The target is a LysR-family helix-turn-helix regulatory protein from Pseudomonas, possibly just one domain of it. Its binding site spans a helical surface and the neighboring strands and loop, mixing hydrophobic side chains with several arginines.

Target sequence: MGAEAALLRESLLSELDLNLLLTFAVLYRECSVSKAARCLRLGQPAVSNALARLRLYFNDPLFKRGYRRMNPTAKATRIAEAIFPALQGVQEALRCAGSTCAPQR

Starting design, an 80-residue minibinder: SEELKKIAVQVEAFEVLDEHEDDYKLAFSELISRVENAKTPEERRFYLDQIKFVLEVYEFESEEEKEMRRYLKEFVERMQ

All structures here are computed, and every verdict on binding comes from a prediction rather than a measurement. Initially, the binder's first helix lies along target S48, A52, R53, R55 and L56, while the end of its third helix and the following loop meet target P61, K64 and R65. Each variant carries edits to the binder and is compared with the working design, the best so far.

What happens with V57F, Y58G and E59M, where the third helix ends? Computed binding goes down sharply. Binder V57 and E59 originally form backbone hydrogen bonds with target R65, and Y58 rests against that arginine. The variant has no reliable pose. A bulkier residue, a flexible glycine and a lost charge could each disturb this segment, but their effects cannot be separated.

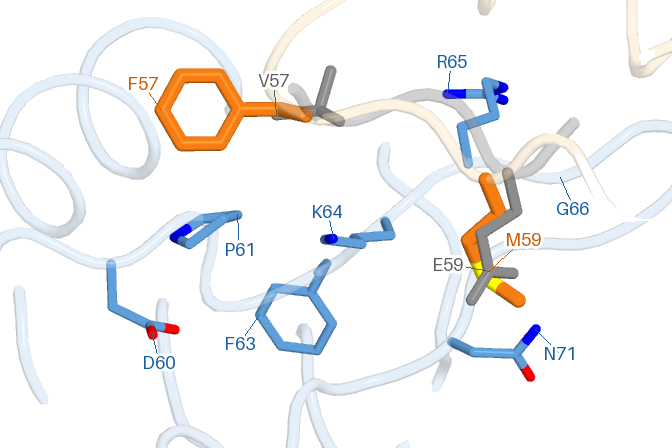
E59M and V57F near target P61, K64, R65 and N71, with old side chains in gray, new ones in orange and target residues in blue. Here and below, any dashes link polar atoms that lie close in one sampled model; the text counts only contacts that most of the models share.

How do Q10A and L17R in the first helix fare with E21D in the loop after it? The variant ranks far lower and cannot be placed with confidence. Binder Q10 normally lies against target A52 and R55, while L17 and E21 only graze target R65. Shortening Q10 or setting one arginine beside another could be costly, though neither is tested alone.

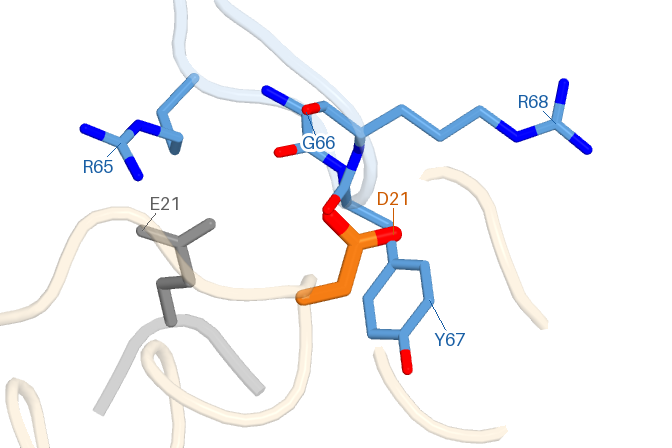
E21D near target R65, Y67 and R68, with the variant laid onto the earlier design's pose.

What does D22A, in the same loop, do by itself? It is computed to be strongly unfavorable. Binder D22 merely brushes target Y67, yet without it the model finds no dependable pose. So faint a contact does not explain the result; the aspartate may shape the loop or complement the nearby positive charge.

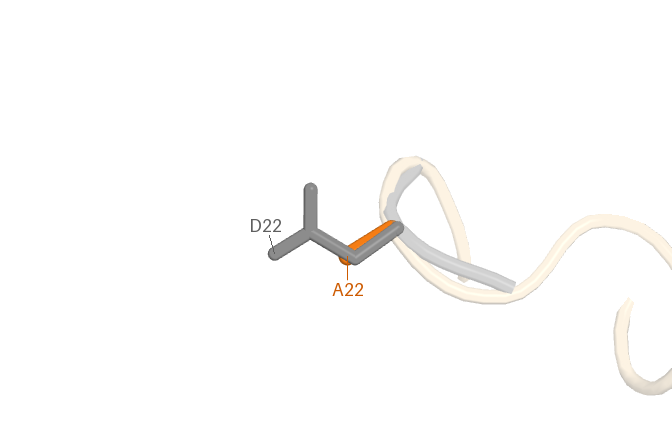
D22A, with the variant laid onto the earlier design's pose and no target residue close enough to be drawn.

What follows from F14L, Y58L and E65R, spread over the first helix, a loop and the fourth helix? They are expected to reduce affinity greatly, and the pose becomes uncertain. The edits remove the binder's F14 ring from target R55 and M70 and its Y58 ring from target R65. Binder E65, only just touching target Y67, also turns positive near an arginine-rich loop. Any of these could contribute.

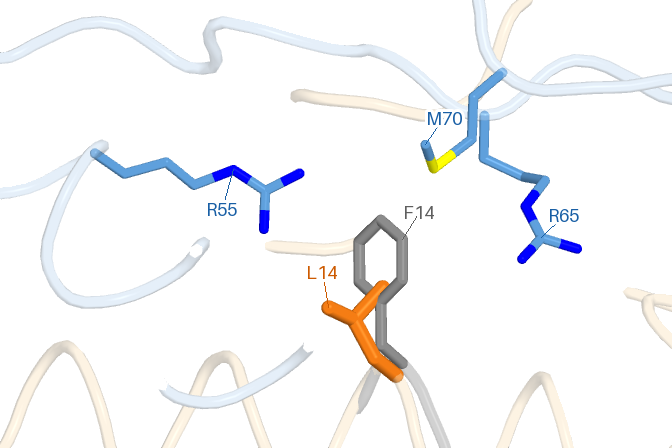
F14L near target R55, R65 and M70, with the variant laid onto the earlier design's pose.

And if F14L comes with F53H and V57A in the third helix? This variant also ranks far lower, with no trustworthy pose. Binder F14 and F53 both lean on target R55, and binder V57 on target P61. Each replacement is smaller or more polar, so lost hydrophobic surface is a plausible shared cause.

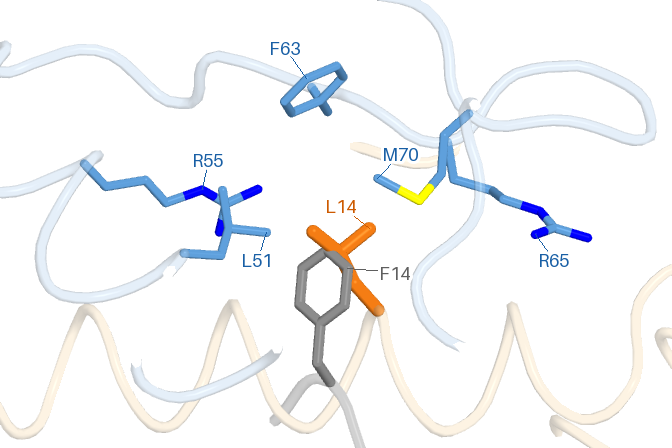
F14L beside target L51, R55, F63, R65 and M70.

What about F14W alone? Computed binding goes up, and this becomes the working design. Binder W14 keeps the phenylalanine's contacts with target R55 and M70 and also reaches target V33 and R65. Elsewhere, binder Q10 gains a hydrogen bond to target R55, and L17 a backbone hydrogen bond to target R65. The broader ring probably fills the space between methionine and arginines more fully, which also fits the poor showing of both leucine variants.

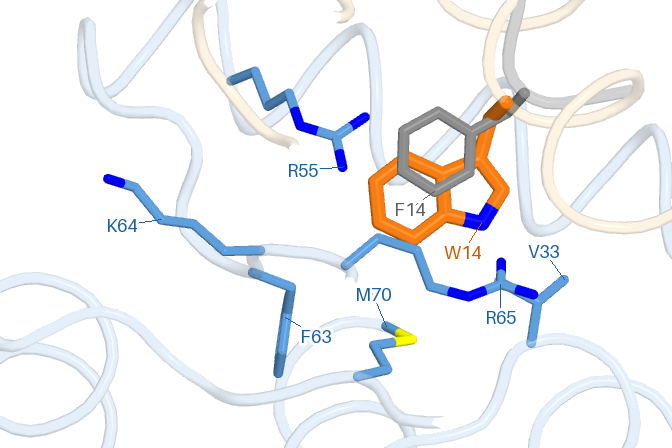
F14W among target V33, R55, F63, K64, R65 and M70.

How do E3Y and L4E, at the start of the first helix, perform with E21D? The set is expected to enhance affinity, and all three edits are carried forward. Binder E3 only skims target L56, whereas Y3 lies against both L56 and R53 of the target and hydrogen-bonds to the latter. Binder position 4, previously without a lasting contact, now forms a salt bridge with target R53. Binder D21 loses the glutamate's faint contacts. The gains around the arginine are the likeliest explanation, although no edit is isolated.

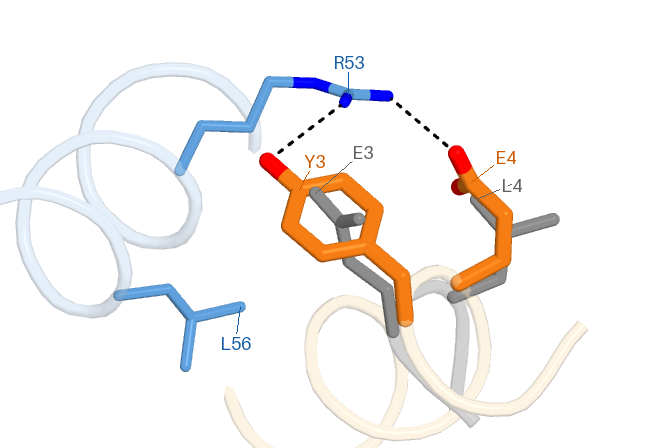
E3Y and L4E beside target R53 and L56.

What is the effect of V11G, in the middle of the first helix? Computed binding is about unchanged, so the edit is not kept. Binder V11 sits against target S48 and N49, which glycine hardly reaches. Binder W14 gains contact with target L51, F63 and K64, but the Y3 hydrogen bond to target R53 and the Q10 contact with target R55 disappear. These shifts may cancel out.

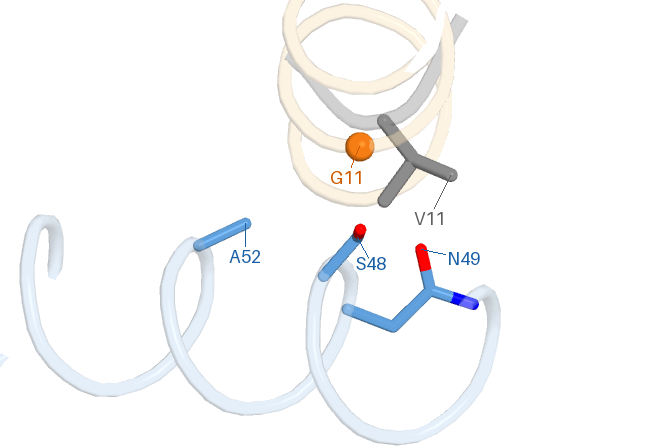
V11G opposite target S48, N49 and A52.

Where do K6V and L17P in the first helix, plus F53V in the third, leave the design? It ranks far lower, without a credible pose. In the working design, binder K6 touches target L56, L17 touches target R65, and F53 touches target R55. Both valines have less reach, and proline tends to break a helix, but the loss cannot be assigned to one edit.

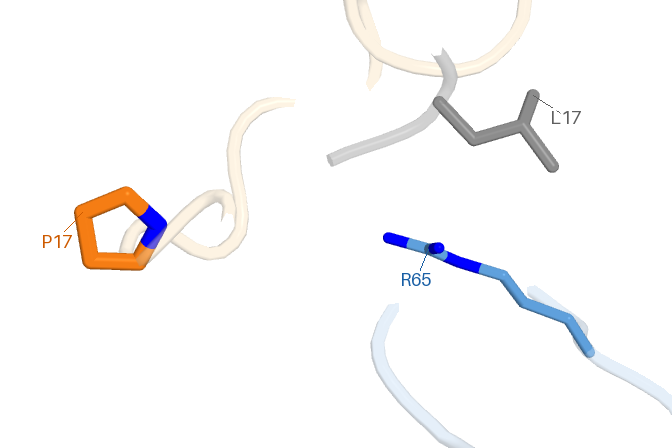
L17P near target R65, with the variant laid onto the earlier design's pose.

Does I7V, a small trim in the first helix, matter? The variant ranks about level and is set aside. Binder I7 contacts target N49, A52, R53 and L56, while valine retains only R53, and the hydrogen bond from binder Y3 is lost. The isoleucine's extra contacts apparently add little.

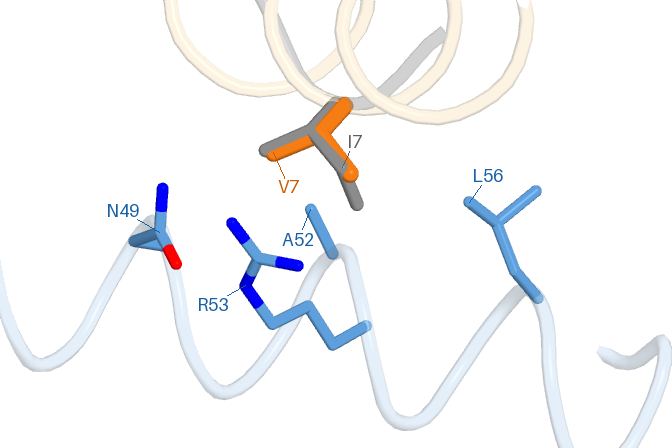
I7V facing target N49, A52, R53 and L56.

What comes of Y24I in the second helix with E56Y and V57N in the third? The combination is computed to be unfavorable. Binder position 24 stays out of steady contact, Y56 still touches target P61, and N57 keeps the backbone hydrogen bond to target R65. The losses are distant: binder E4's salt bridge with target R53 and binder V11's contact with target S48. The binder may have shifted, since the local contacts do not explain the drop.

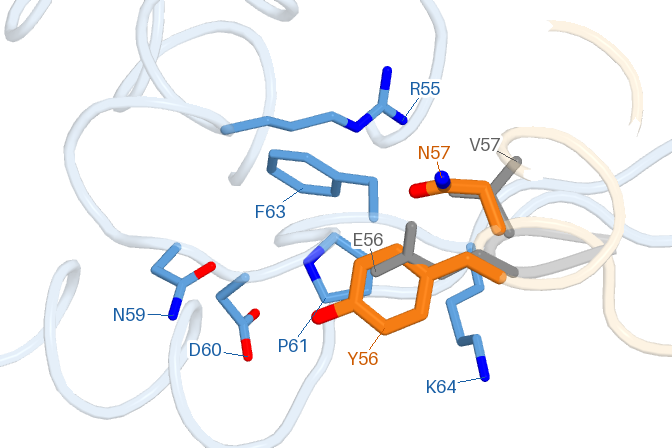
V57N and E56Y near target R55, P61, F63 and K64.

How does the design respond to Y3E, E4D and V57Q? Computed binding goes down steeply. Binder E3 forms a salt bridge with target R53 in place of the tyrosine's ring contact and hydrogen bond, while the shorter D4 loses its own bridge. Binder Q57 keeps its backbone bond and touches target P61, but binder E56 leaves that proline and Q10 leaves target R55. Just having an acid paired with the target's R53 seems insufficient, though the glutamine may share the blame.

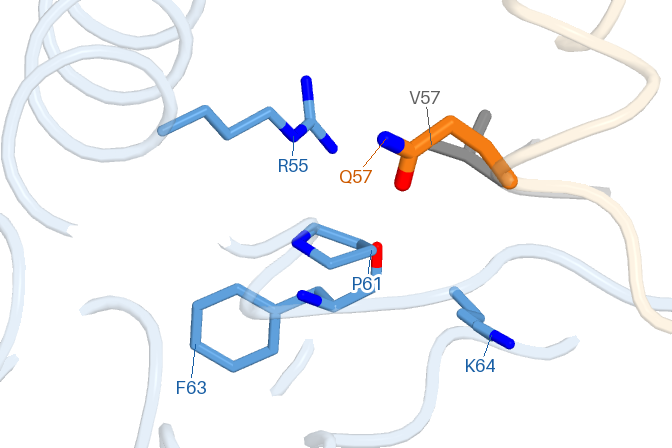
V57Q near target R55, P61, F63 and K64.

What if I7V and V11G are combined with D18E, also in the first helix? The variant ranks higher and becomes the working design. Binder E18 preserves the aspartate's salt bridge with target R65 and extends to target V33. Binder V7 touches target N49 and R53, and G11 makes little contact. As with V11G alone, W14 gains target L51, F63 and K64, while the Y3 hydrogen bond and Q10's contact with target R55 go. Since I7V and V11G are each neutral, the benefit may come from the longer acid or from the combination.

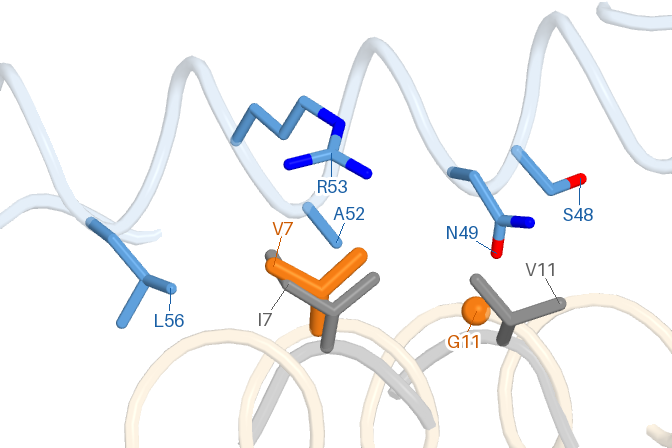
I7V and V11G opposite target S48, N49, A52, R53 and L56.

What does E18M do at that newly edited position? It is expected to reduce affinity, and glutamate stays. Methionine still touches target V33 but cannot form the salt bridge with target R65. Binder D21 also loses a backbone hydrogen bond that it makes to target R68 in the working design, although Q10 regains target R55. This suggests that position 18 needs charge as well as length.

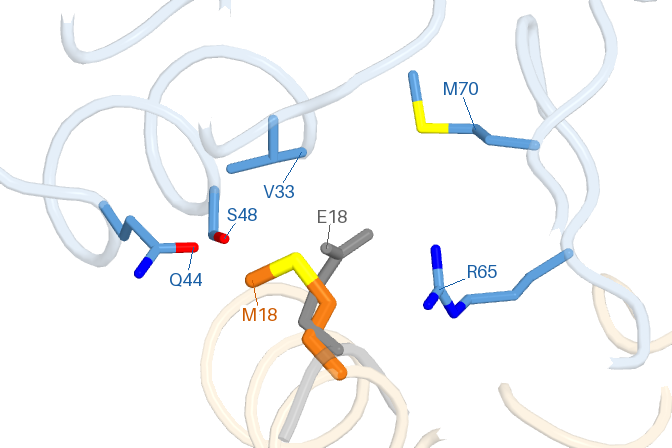
E18M near target V33, R65 and M70.

How do E4M, E15Y and D21E fare together? Computed binding goes down. Binder M4 gives up the salt bridge with target R53. In the first helix, Y15 still meets target Q44 and P45 but loses the glutamate's contact and hydrogen bond with target S48. Binder E21 keeps a salt bridge to target R65 while letting go of R68, and Y3 and V7 lose contacts too. The cost may be spread across these sites.

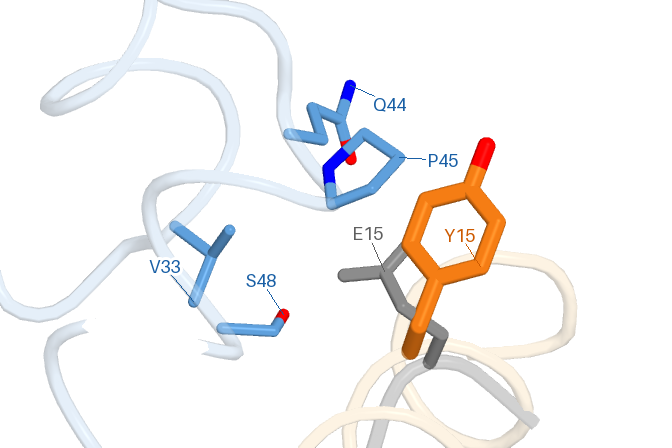
E15Y near target V33, Q44, P45 and S48.

What results from K6E, F53W and E59R? They are computed to be very unfavorable. Binder E6 and W53 keep their predecessors' contacts with target L56 and R55, respectively. Binder R59 retains the backbone bond to target R65 but loses the glutamate's contact with target K64 and salt bridge with target R69. Binder D21 and D22 lose interactions with target R68, and W14 leaves target F63. Repulsion from the basic loop is a reasonable inference, though E59R is not tested alone.

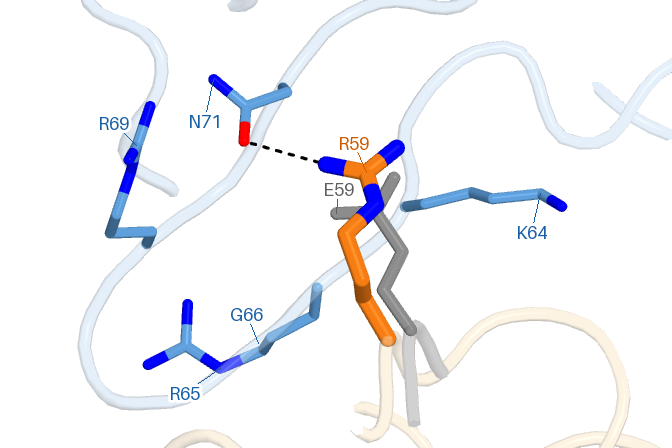
E59R near target K64, R65, R69 and N71.

What about E15L on its own? It is expected to leave affinity much the same and is not adopted. Leucine covers target Q44, P45 and S48 as glutamate does, minus the hydrogen bond. The backbone of binder G11 now bonds to target S48, V7 reaches target A52, and E18 bonds to the backbone of target V33, while D21 loses its bridge to target R65. Binder position 15 appears not to need a charge.

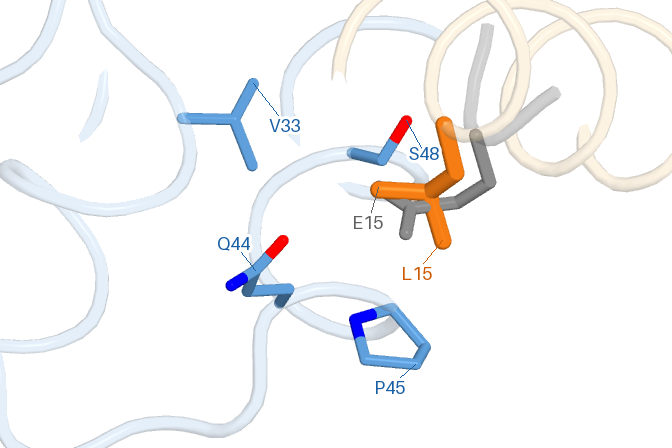
E15L beside target V33, Q44, P45 and S48.

And E15L together with D21S and, in the third helix, P41E? Again the variant ranks about the same, and the working design stands. Binder L15 touches target Q44 and P45, and G11's backbone again bonds to target S48. Binder S21 loses the salt bridge to target R65 and the packing against R68 but keeps the backbone bond to R68, which may matter more. Binder position 41 has no lasting target contact in either form.

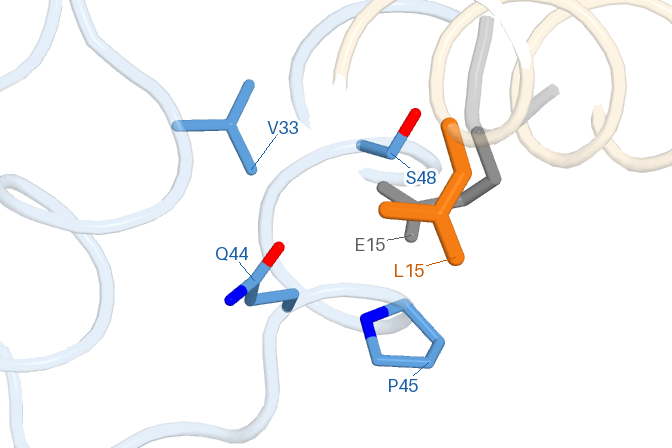
E15L near target V33, Q44, P45 and S48.

What does E4K do at the start of the first helix? It is expected to reduce affinity drastically, and no convincing pose remains. Binder E4 forms a salt bridge with target R53, so lysine probably replaces attraction with repulsion. The variants carrying aspartate or methionine here also lose that bridge and rank lower, though alongside other edits.

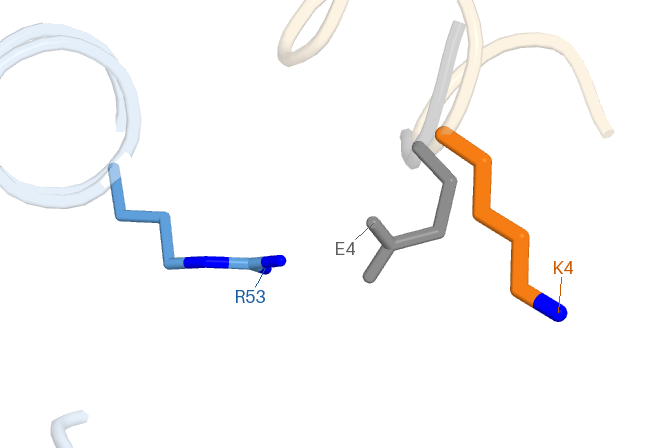
E4K near target R53, with the variant laid onto the earlier design's pose.

The best design overall carries E3Y, L4E, I7V, V11G, F14W, D18E and E21D. It ranks far higher than the start, and its interface is predicted with confidence.

Final sequence: SEYEKKVAVQGEAWEVLEEHDDDYKLAFSELISRVENAKTPEERRFYLDQIKFVLEVYEFESEEEKEMRRYLKEFVERMQ

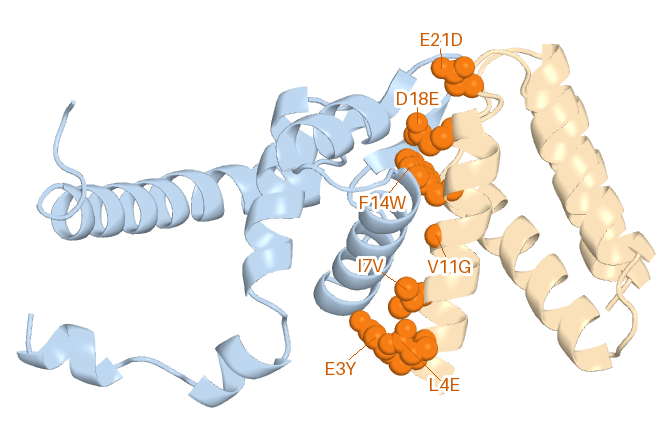
The whole final complex, with the target in pale blue, the binder in pale orange and side chains that differ from the start as orange spheres.

For this target, the predictions favor a large aromatic anchor with acids on either side. Tryptophan at binder position 14 is the best-supported choice, lying among target L51, R55, F63, K64, R65 and M70. At one end of the helix, binder Y3 covers target R53 and L56, while E4 pairs with that arginine. At the other, the target's basic strands and loop meet binder acids: E18 and D21 pair with target R65, D22 with target R68, and E59 and E61 with target R69. Binder positions 57 and 59 add backbone hydrogen bonds to target R65, with the rings of binder F53 and Y58 against target R55 and R65, respectively. Every variant that alters binder 53 or 57–59 ranks lower, though always with several edits at once.

The predictions tolerate smaller residues at binder positions 7 and 11, leucine at 15 and, alongside that leucine, serine at 21. They disfavor removing the acid at 18 or 22 and placing a positive charge at 4. On evidence from combined edits only, they also argue against a positive charge at 59, a smaller side chain at 14 and proline within the binder's first helix.